# An antibody Fv against a bacterial NIPSNAP domain

The starting design is an antibody Fv set against helices and an adjoining loop of a bacterial NIPSNAP domain-containing protein. All structures and outcomes here come from computation, with no affinity measured.

Target: MDVQFGKLGAALEIIKEWGAEKKKSSGFAKSTGGVVYTGYIGVSAAHIVDEYVFNSLDEFEKALADMAQPQFKPFAERMAQVIIPGTQKWQIFKIIG

Starting design: VH: EVKLLESGPGLVQPSQTLSLTCTVSGFSLLLSIVSWVRQPPGKGLEWIAAINLMGIENYNSALKSRLSINRDTSKSQVFLKMNSLQTEDTAIYFCTRDSLRGEIEYWGPGTMVTVSS VL: DIQMTQSPPSLSASLGDKVTITCQASQDINNELAWYQQKPGKAPRQLIRYASSRALGTPSRFSGSGSGRDFSFSISNVASEDIASYYCLQSRALKTFGAGTKLEIK

Structure prediction before any mutation:
Amino acid sequence: MDVQFGKLGAALEIIKEWGAEKKKSSGFAKSTGGVVYTGYIGVSAAHIVDEYVFNSLDEFEKALADMAQPQFKPFAERMAQVIIPGTQKWQIFKIIG
Amino acid sequence: EVKLLESGPGLVQPSQTLSLTCTVSGFSLLLSIVSWVRQPPGKGLEWIAAINLMGIENYNSALKSRLSINRDTSKSQVFLKMNSLQTEDTAIYFCTRDSLRGEIEYWGPGTMVTVSS
Amino acid sequence: DIQMTQSPPSLSASLGDKVTITCQASQDINNELAWYQQKPGKAPRQLIRYASSRALGTPSRFSGSGSGRDFSFSISNVASEDIASYYCLQSRALKTFGAGTKLEIK
Repeated sequence: MDVQFGKLGAALEIIKEWGAEKKKSSGFAKSTGGVVYTGYIGVSAAHIVDEYVFNSLDEFEKALADMAQPQFKPFAERMAQVIIPGTQKWQIFKIIG
Repeated sequence: EVKLLESGPGLVQPSQTLSLTCTVSGFSLLLSIVSWVRQPPGKGLEWIAAINLMGIENYNSALKSRLSINRDTSKSQVFLKMNSLQTEDTAIYFCTRDSLRGEIEYWGPGTMVTVSS
Repeated sequence: DIQMTQSPPSLSASLGDKVTITCQASQDINNELAWYQQKPGKAPRQLIRYASSRALGTPSRFSGSGSGRDFSFSISNVASEDIASYYCLQSRALKTFGAGTKLEIK
């Protein structure tokens, strides 16, 4: 996802709070991740990656189903105020080795 | 087999609210992004809304104040509401399955909505 | 928001011709552009993804190229079944289509 000019600090705070709620009250507690990156070299510093690692696709699906719970909606609404709309992208990788 | 099927009222009056349903099969809404795209008669395509894996909603900037998208993943359904309809909202409305990177991969056949007094 | 300028708005071609359609983005969209074919009275179908990759089932006479802001789509050996409107779509941010190109066969 890409952040609006001057909004990176605000976006990172929302991601931190959202991540804490995900770990507290959803299947994201089973993930070994919650690592947040910004761009450094070759990638914009306004670009944020939020990475989670799960033991199976099934555990990830169950965690996604929990995102329908009402405590998560305010985070999505706050995030929408600081990102460039429509830049949220998803990638799913299988870890080998 | 991936399928999407739109259903809606066909004819509506100005100022009313449009309610559309997209029923999907052959894939999990939980791992999917679904959009709505419309096309006025004889005109081009216009993307209007999407809902992603997290249930996060994105809207066309010009229409955002009148739109609401939501879903029920257990029923394999996505819903679109559009308030304050005008004759310019007359169009074929398509639902689509988008890739996780955001491009449109599959289209429903579309449903015609006519806004007329 | 990102605007897509597609040209030409219409084309007339003879069978066997090569035709080229262009889209220009108002800002850098990397390769996040796709091309769609829409036959009259039908839903669109994807022909090209990621600027240059053919979607499943796309004949090899369809091709795409470009990155950044400038993109091209070509049909070699135009056939009567290619009578359609063609649209580019950017997906870098909130999705926007080009205005479309109507292809007619002489």

Numbering is sequential along each chain. Binder residues carry VH or VL; unprefixed residues are the target's.

VH Leu30 and VH Leu31 lie along the helical stretch from Leu57 to Ala65. In CDR-H2, VH Leu53 and VH Met54 both touch Leu64 and Trp90. VH Leu100 pairs its backbone with that of Trp90, VL Leu94 does likewise with Pro85, and VL Arg92 forms a salt bridge with Asp2. Each variant is built on and compared with the reference, the best design so far.

## VH Met53

Methionine in place of VH Leu53 is predicted to weaken binding. It keeps the contacts with Leu64 and Trp90 and also reaches Phe60, so the contacts alone do not explain the loss. Branched, less flexible leucine may simply fit better.

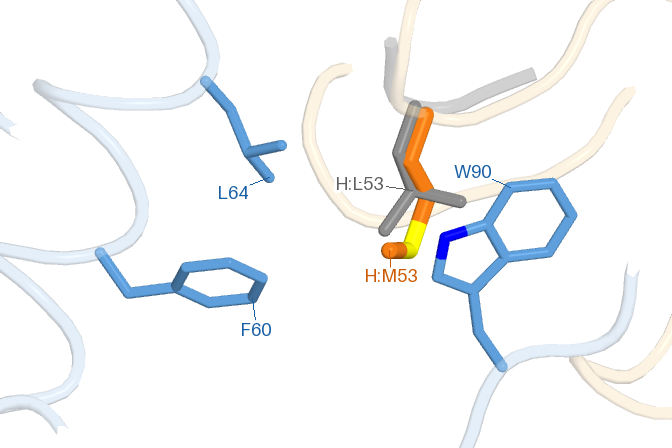
Methionine in place of VH Leu53 near Phe60, Leu64 and Trp90, with the old side chain gray, the new orange and target residues blue. Throughout, dashed lines are the polar contacts of just the one model drawn; the description keeps to bonds found in a majority of the models.

## VH Phe30 and His100

Phenylalanine in place of VH Leu30, with histidine in place of VH Leu100, is expected to reduce affinity sharply. No reliable pose emerges. A polar ring may suit the Trp90 and Ile92 surface poorly, but the two replacements cannot be judged separately.

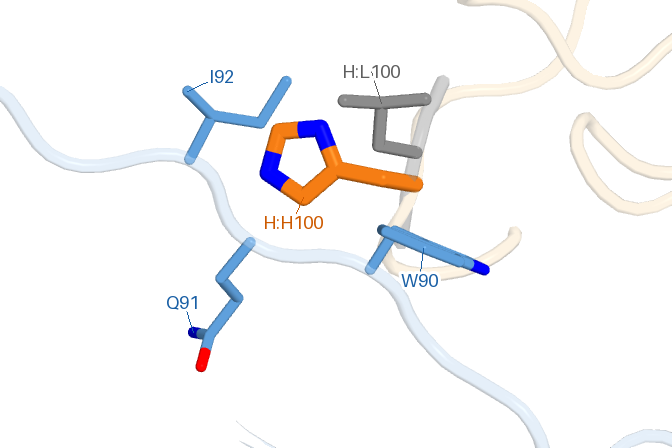
Histidine in place of VH Leu100, beside Trp90, Gln91 and Ile92.

## VH His30 and Gly54, VL Asp32

With histidine in place of VH Leu30, glycine in place of VH Met54 and aspartate in place of VL Glu32, predicted binding weakens. The histidine misses Leu64, glycine gives up methionine's packing on Trp18 and Trp90, and the aspartate makes no steady contact. VH Ser28 gains a hydrogen bond to Glu61, but CDR-H3 loses its backbone bonds to Lys89 and Trp90.

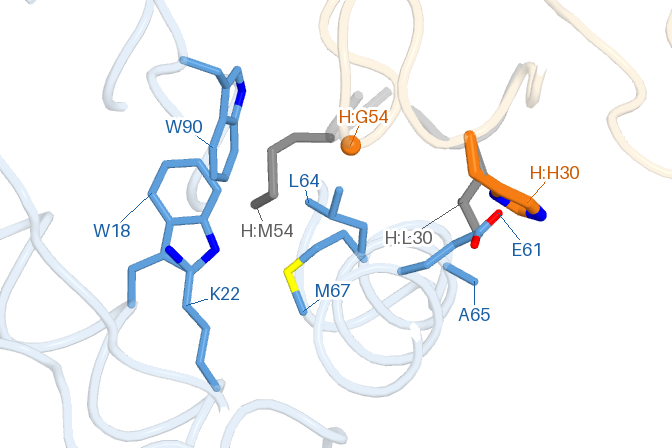
Glycine in place of VH Met54 and histidine in place of VH Leu30, with Trp18, Glu61, Leu64 and Trp90.

## VH Tyr53, VL Gln32 and Tyr92

Tyrosine in place of VH Leu53, glutamine in place of VL Glu32 and tyrosine in place of VL Arg92 are together predicted to weaken binding greatly. The tyrosines hydrogen-bond to Trp90 and Asp2 respectively, while the glutamine only grazes Lys89. However, the pose shifts and CDR-H1 loses packing on Leu57, Glu61 and Leu64, perhaps to accommodate the larger ring at VH 53.

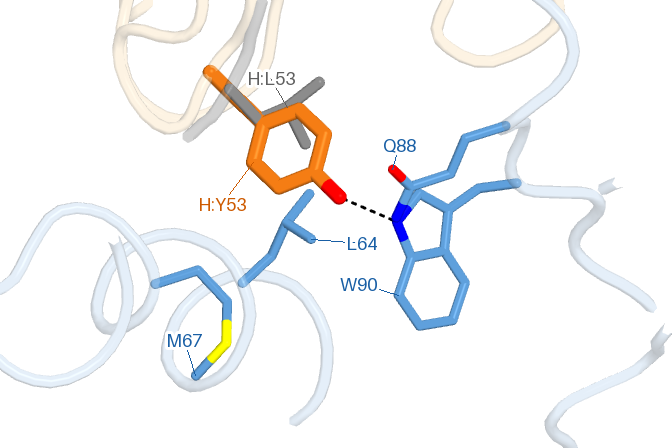
Tyrosine in place of VH Leu53 near Leu64, Met67 and Trp90, with the old binder laid onto the new pose.

## VH Met30 and Ala31

A large drop in affinity is expected from methionine in place of VH Leu30 and alanine in place of VH Leu31. The Fv has no dependable placement. Alanine is probably too short to cover Leu57 and Phe60, though its effect is not isolated.

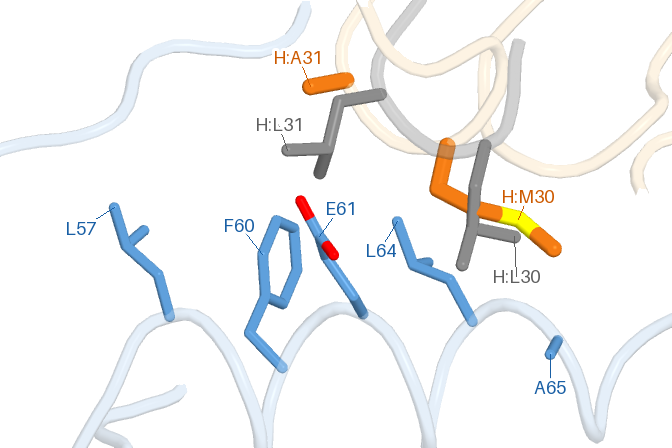
Methionine in place of VH Leu30 and alanine in place of VH Leu31, with Leu57, Phe60, Glu61 and Leu64.

## VH Ile100, VL Asp32 and Lys93

Isoleucine in place of VH Leu100, aspartate in place of VL Glu32 and lysine in place of VL Ala93 greatly weaken predicted binding. The pose is again uncertain. Branching next to the backbone might disturb the pairing with Trp90, or the lysine might be repelled by Lys89.

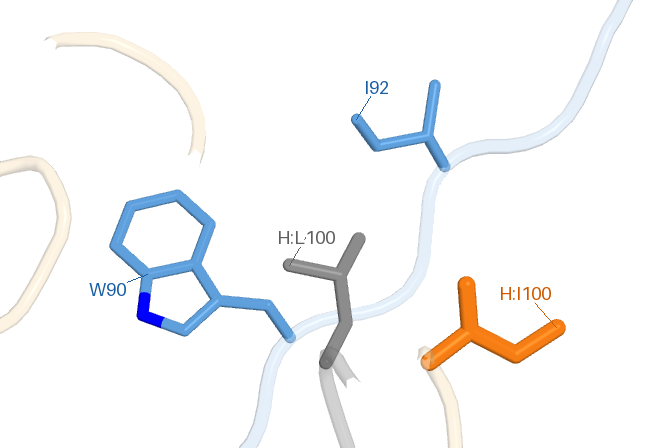
Isoleucine in place of VH Leu100 near Trp90 and Ile92, with the variant laid onto the earlier pose.

## VH Ile31, VL Ile92

Expected affinity falls with isoleucine in place of both VH Leu31 and VL Arg92. The first keeps Glu61 but loses Leu57 and Phe60, suggesting that shape matters as well as hydrophobicity. The second gives up the salt bridge to Asp2.

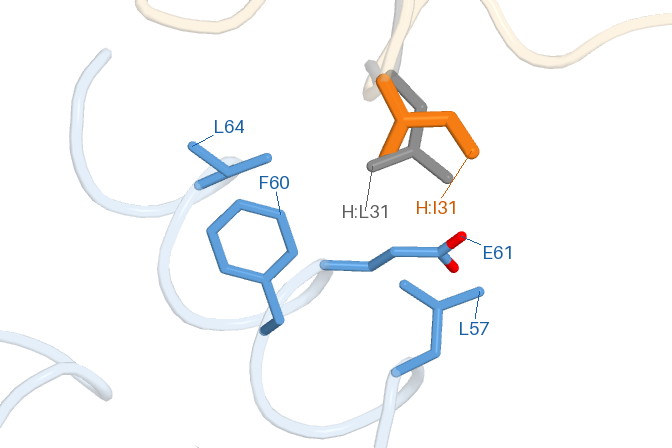
Isoleucine in place of VH Leu31, with Leu57, Phe60, Glu61 and Leu64.

## VL Val92

On its own, valine in place of VL Arg92 is predicted to weaken binding. The Asp2 salt bridge disappears, and valine merely brushes Gly86, Thr87 and Lys89. This position seems to need reach and a polar tip.

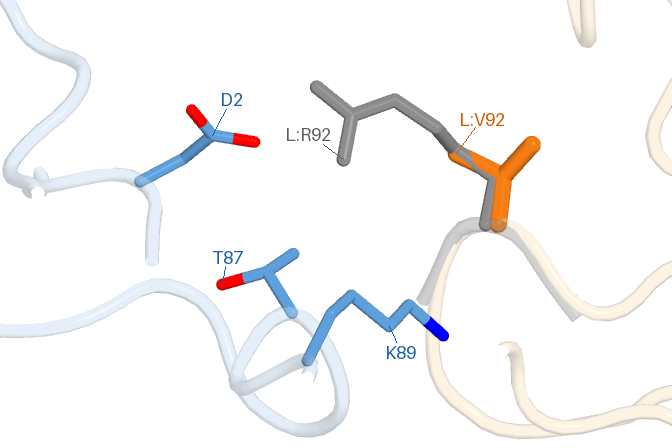
Valine in place of VL Arg92, with Asp2, Thr87 and Lys89.

## VH Ala30 and Val53, VL Lys92

Alanine in place of VH Leu30, valine in place of VH Leu53 and lysine in place of VL Arg92 are expected to reduce affinity. Alanine retains only Ala65, and valine loses Trp90. Lysine, despite its charge, exchanges the Asp2 salt bridge for a backbone bond to Lys89. VH Leu31 also slips from Leu57 and Phe60 onto Leu64. The starting design remains the reference.

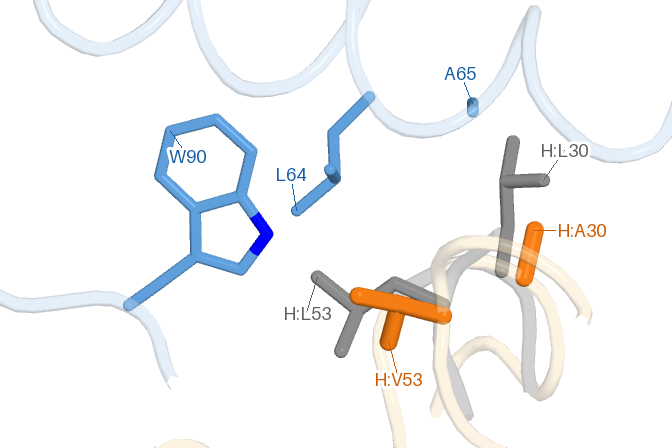
Alanine in place of VH Leu30 and valine in place of VH Leu53 near Leu64, Ala65 and Trp90, with the old binder laid onto the new pose.

## VH Tyr55 and Phe56, VL Tyr92

Tyrosine in place of VH Gly55, phenylalanine in place of VH Ile56 and tyrosine in place of VL Arg92 are predicted to strengthen binding. Where glycine made no lasting contact, VH Tyr55 rests on Met67 and Ala68. VH Phe56 turns a glancing contact into packing against Trp18, Ala76, Met79, Gln88 and Trp90. VL Tyr92 hydrogen-bonds to Asp2, lies against Thr87 and makes a backbone bond to Lys89.

Elsewhere, VH Ser28 bonds to Glu61, and VH Asn52 to Gln88 and Trp90. Covering more nonpolar surface plausibly helps, although no replacement can take sole credit. All three enter the reference.

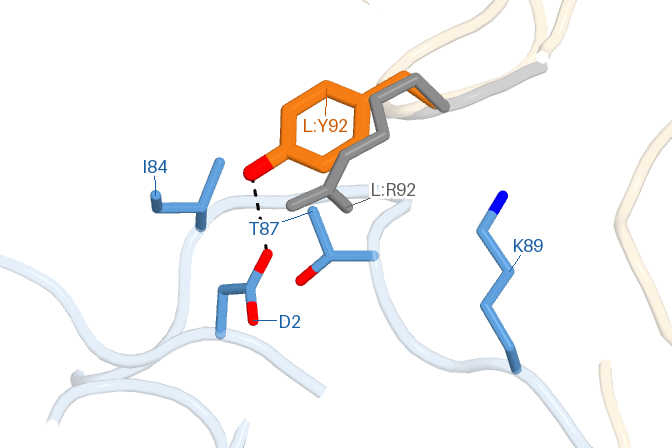
Tyrosine in place of VL Arg92, with Asp2, Ile84, Thr87 and Lys89.

## VH Lys28

Lysine in place of VH Ser28 leaves predicted binding about the same. The hydrogen bond to Glu61 becomes a salt bridge, whose benefit may be offset by desolvating and ordering a long side chain. Serine stays.

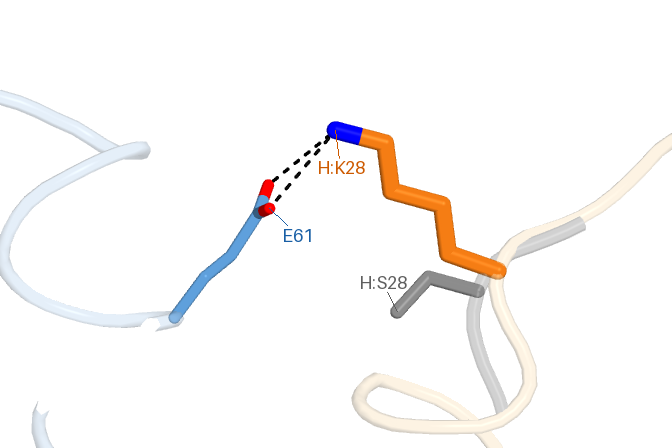
Lysine in place of VH Ser28, beside Glu61.

## VH Glu54

Glutamate in place of VH Met54 is expected to enhance affinity. In the reference, methionine touches Trp18, Lys22, Phe28, Leu64, Met67 and Trp90. Glutamate keeps the tryptophans and forms a salt bridge with Lys22. That pairing apparently outweighs the reduced packing and the loss of VH Asn52's hydrogen bonds, and this variant becomes the reference.

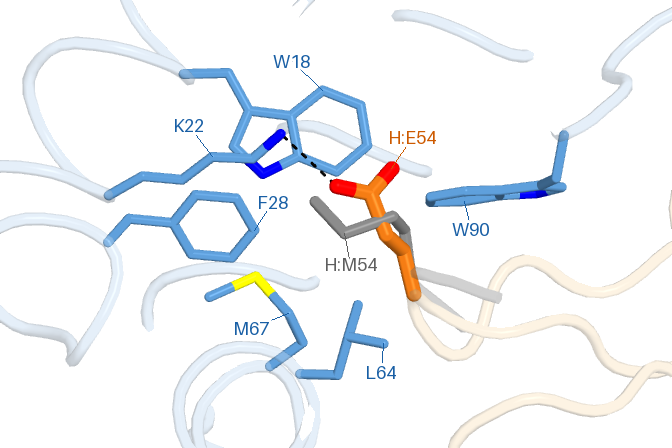
Glutamate in place of VH Met54, with Trp18, Lys22, Met67 and Trp90.

## VH Met34 and Asp52

Predicted binding strengthens with methionine in place of VH Val34 and aspartate in place of VH Asn52. Aspartate turns a faint contact with Trp90 into a hydrogen bond, plausibly with the indole NH, and VH Glu54 gains Met67. Neither residue at VH 34 steadily touches the target, so any contribution there is probably indirect. Both replacements are carried forward.

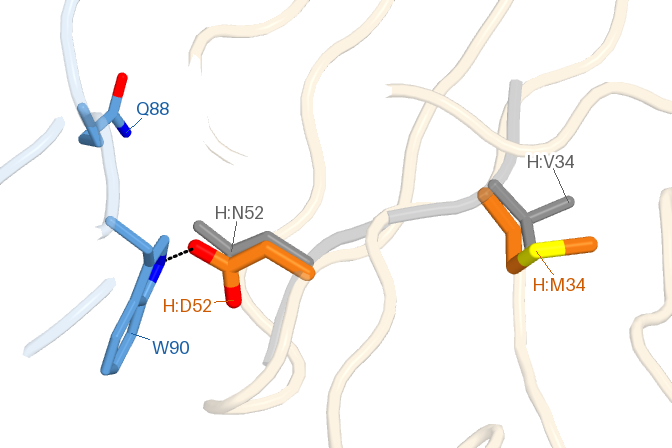
Aspartate in place of VH Asn52 and methionine in place of VH Val34, with Gln88 and Trp90.

## VH Ala30

Little change in affinity is expected from alanine in place of VH Leu30. Packing on Glu61, Leu64 and Ala65 largely disappears, while VH Glu54 regains Trp18. Leucine is retained but looks dispensable in this background, a reason not to blame this position for the earlier combined losses.

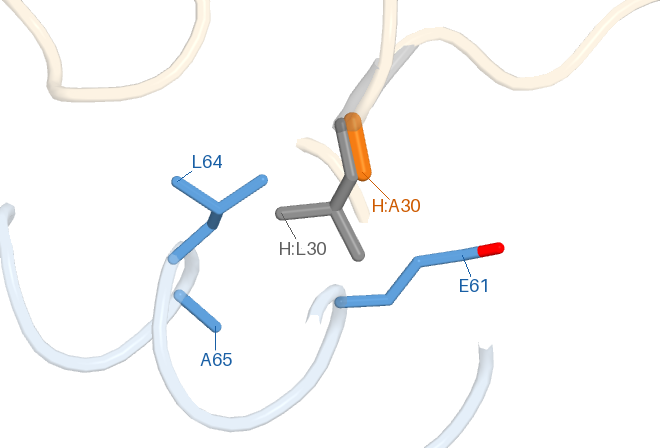
Alanine in place of VH Leu30, with Glu61, Leu64 and Ala65.

## VL Glu91

With glutamate in place of VL Ser91, predicted binding is essentially unchanged. The backbone bond to Lys89 persists, no salt bridge forms, and VH Arg101 loses its own bond to that lysine. The reference stands.

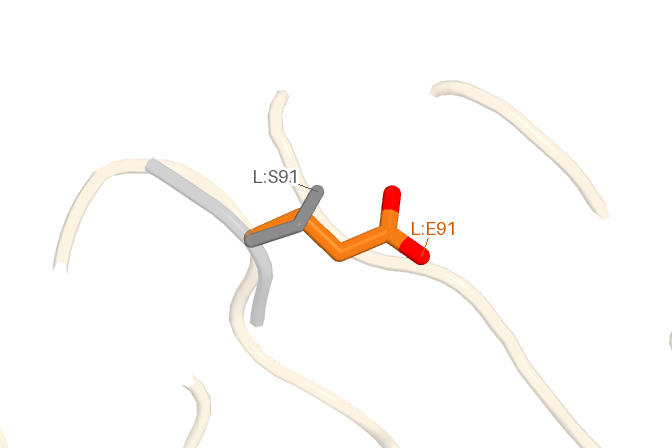
Glutamate in place of VL Ser91, with no target residue close enough to be drawn.

## The final design

The best design combines VH Met34, Asp52, Glu54, Tyr55 and Phe56 with VL Tyr92. Its interface is confidently modelled, and it is predicted to bind far more strongly than the start.

Final design: VH: EVKLLESGPGLVQPSQTLSLTCTVSGFSLLLSIMSWVRQPPGKGLEWIAAIDLEYFENYNSALKSRLSINRDTSKSQVFLKMNSLQTEDTAIYFCTRDSLRGEIEYWGPGTMVTVSS VL: DIQMTQSPPSLSASLGDKVTITCQASQDINNELAWYQQKPGKAPRQLIRYASSRALGTPSRFSGSGSGRDFSFSISNVASEDIASYYCLQSYALKTFGAGTKLEIK

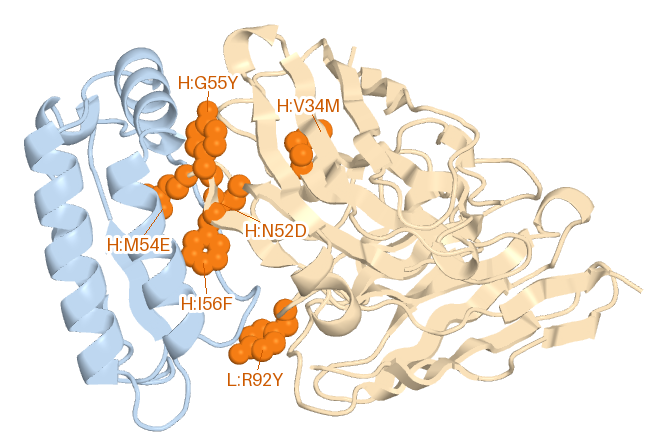
The final complex, with the target pale blue, the binder pale orange and side chains that differ from the start as orange spheres.

## What this target wants

The predictions favor an interface centered on Trp90, with leucines at VH 53 and VH 100 packing against it and aspartate at VH 52 accepting a hydrogen bond. On the helices, they favor leucine at VH 31, aromatic rings at VH 55 and VH 56, and glutamate at VH 54 facing Lys22. The final model also pairs VH Glu57 with Lys73. Along the loop, they favor preserving backbone bonds to Pro85, Lys89 and Trp90, with a long, polar-tipped side chain such as tyrosine at VL 92 reaching Asp2.

The models argue against short hydrophobic residues at VL 92 and methionine at VH 53. Other replacements at VH 31, VH 53 and VH 100 also fare poorly, though tested only in combinations. Added charge at VH 28 or VL 91 brings no predicted gain.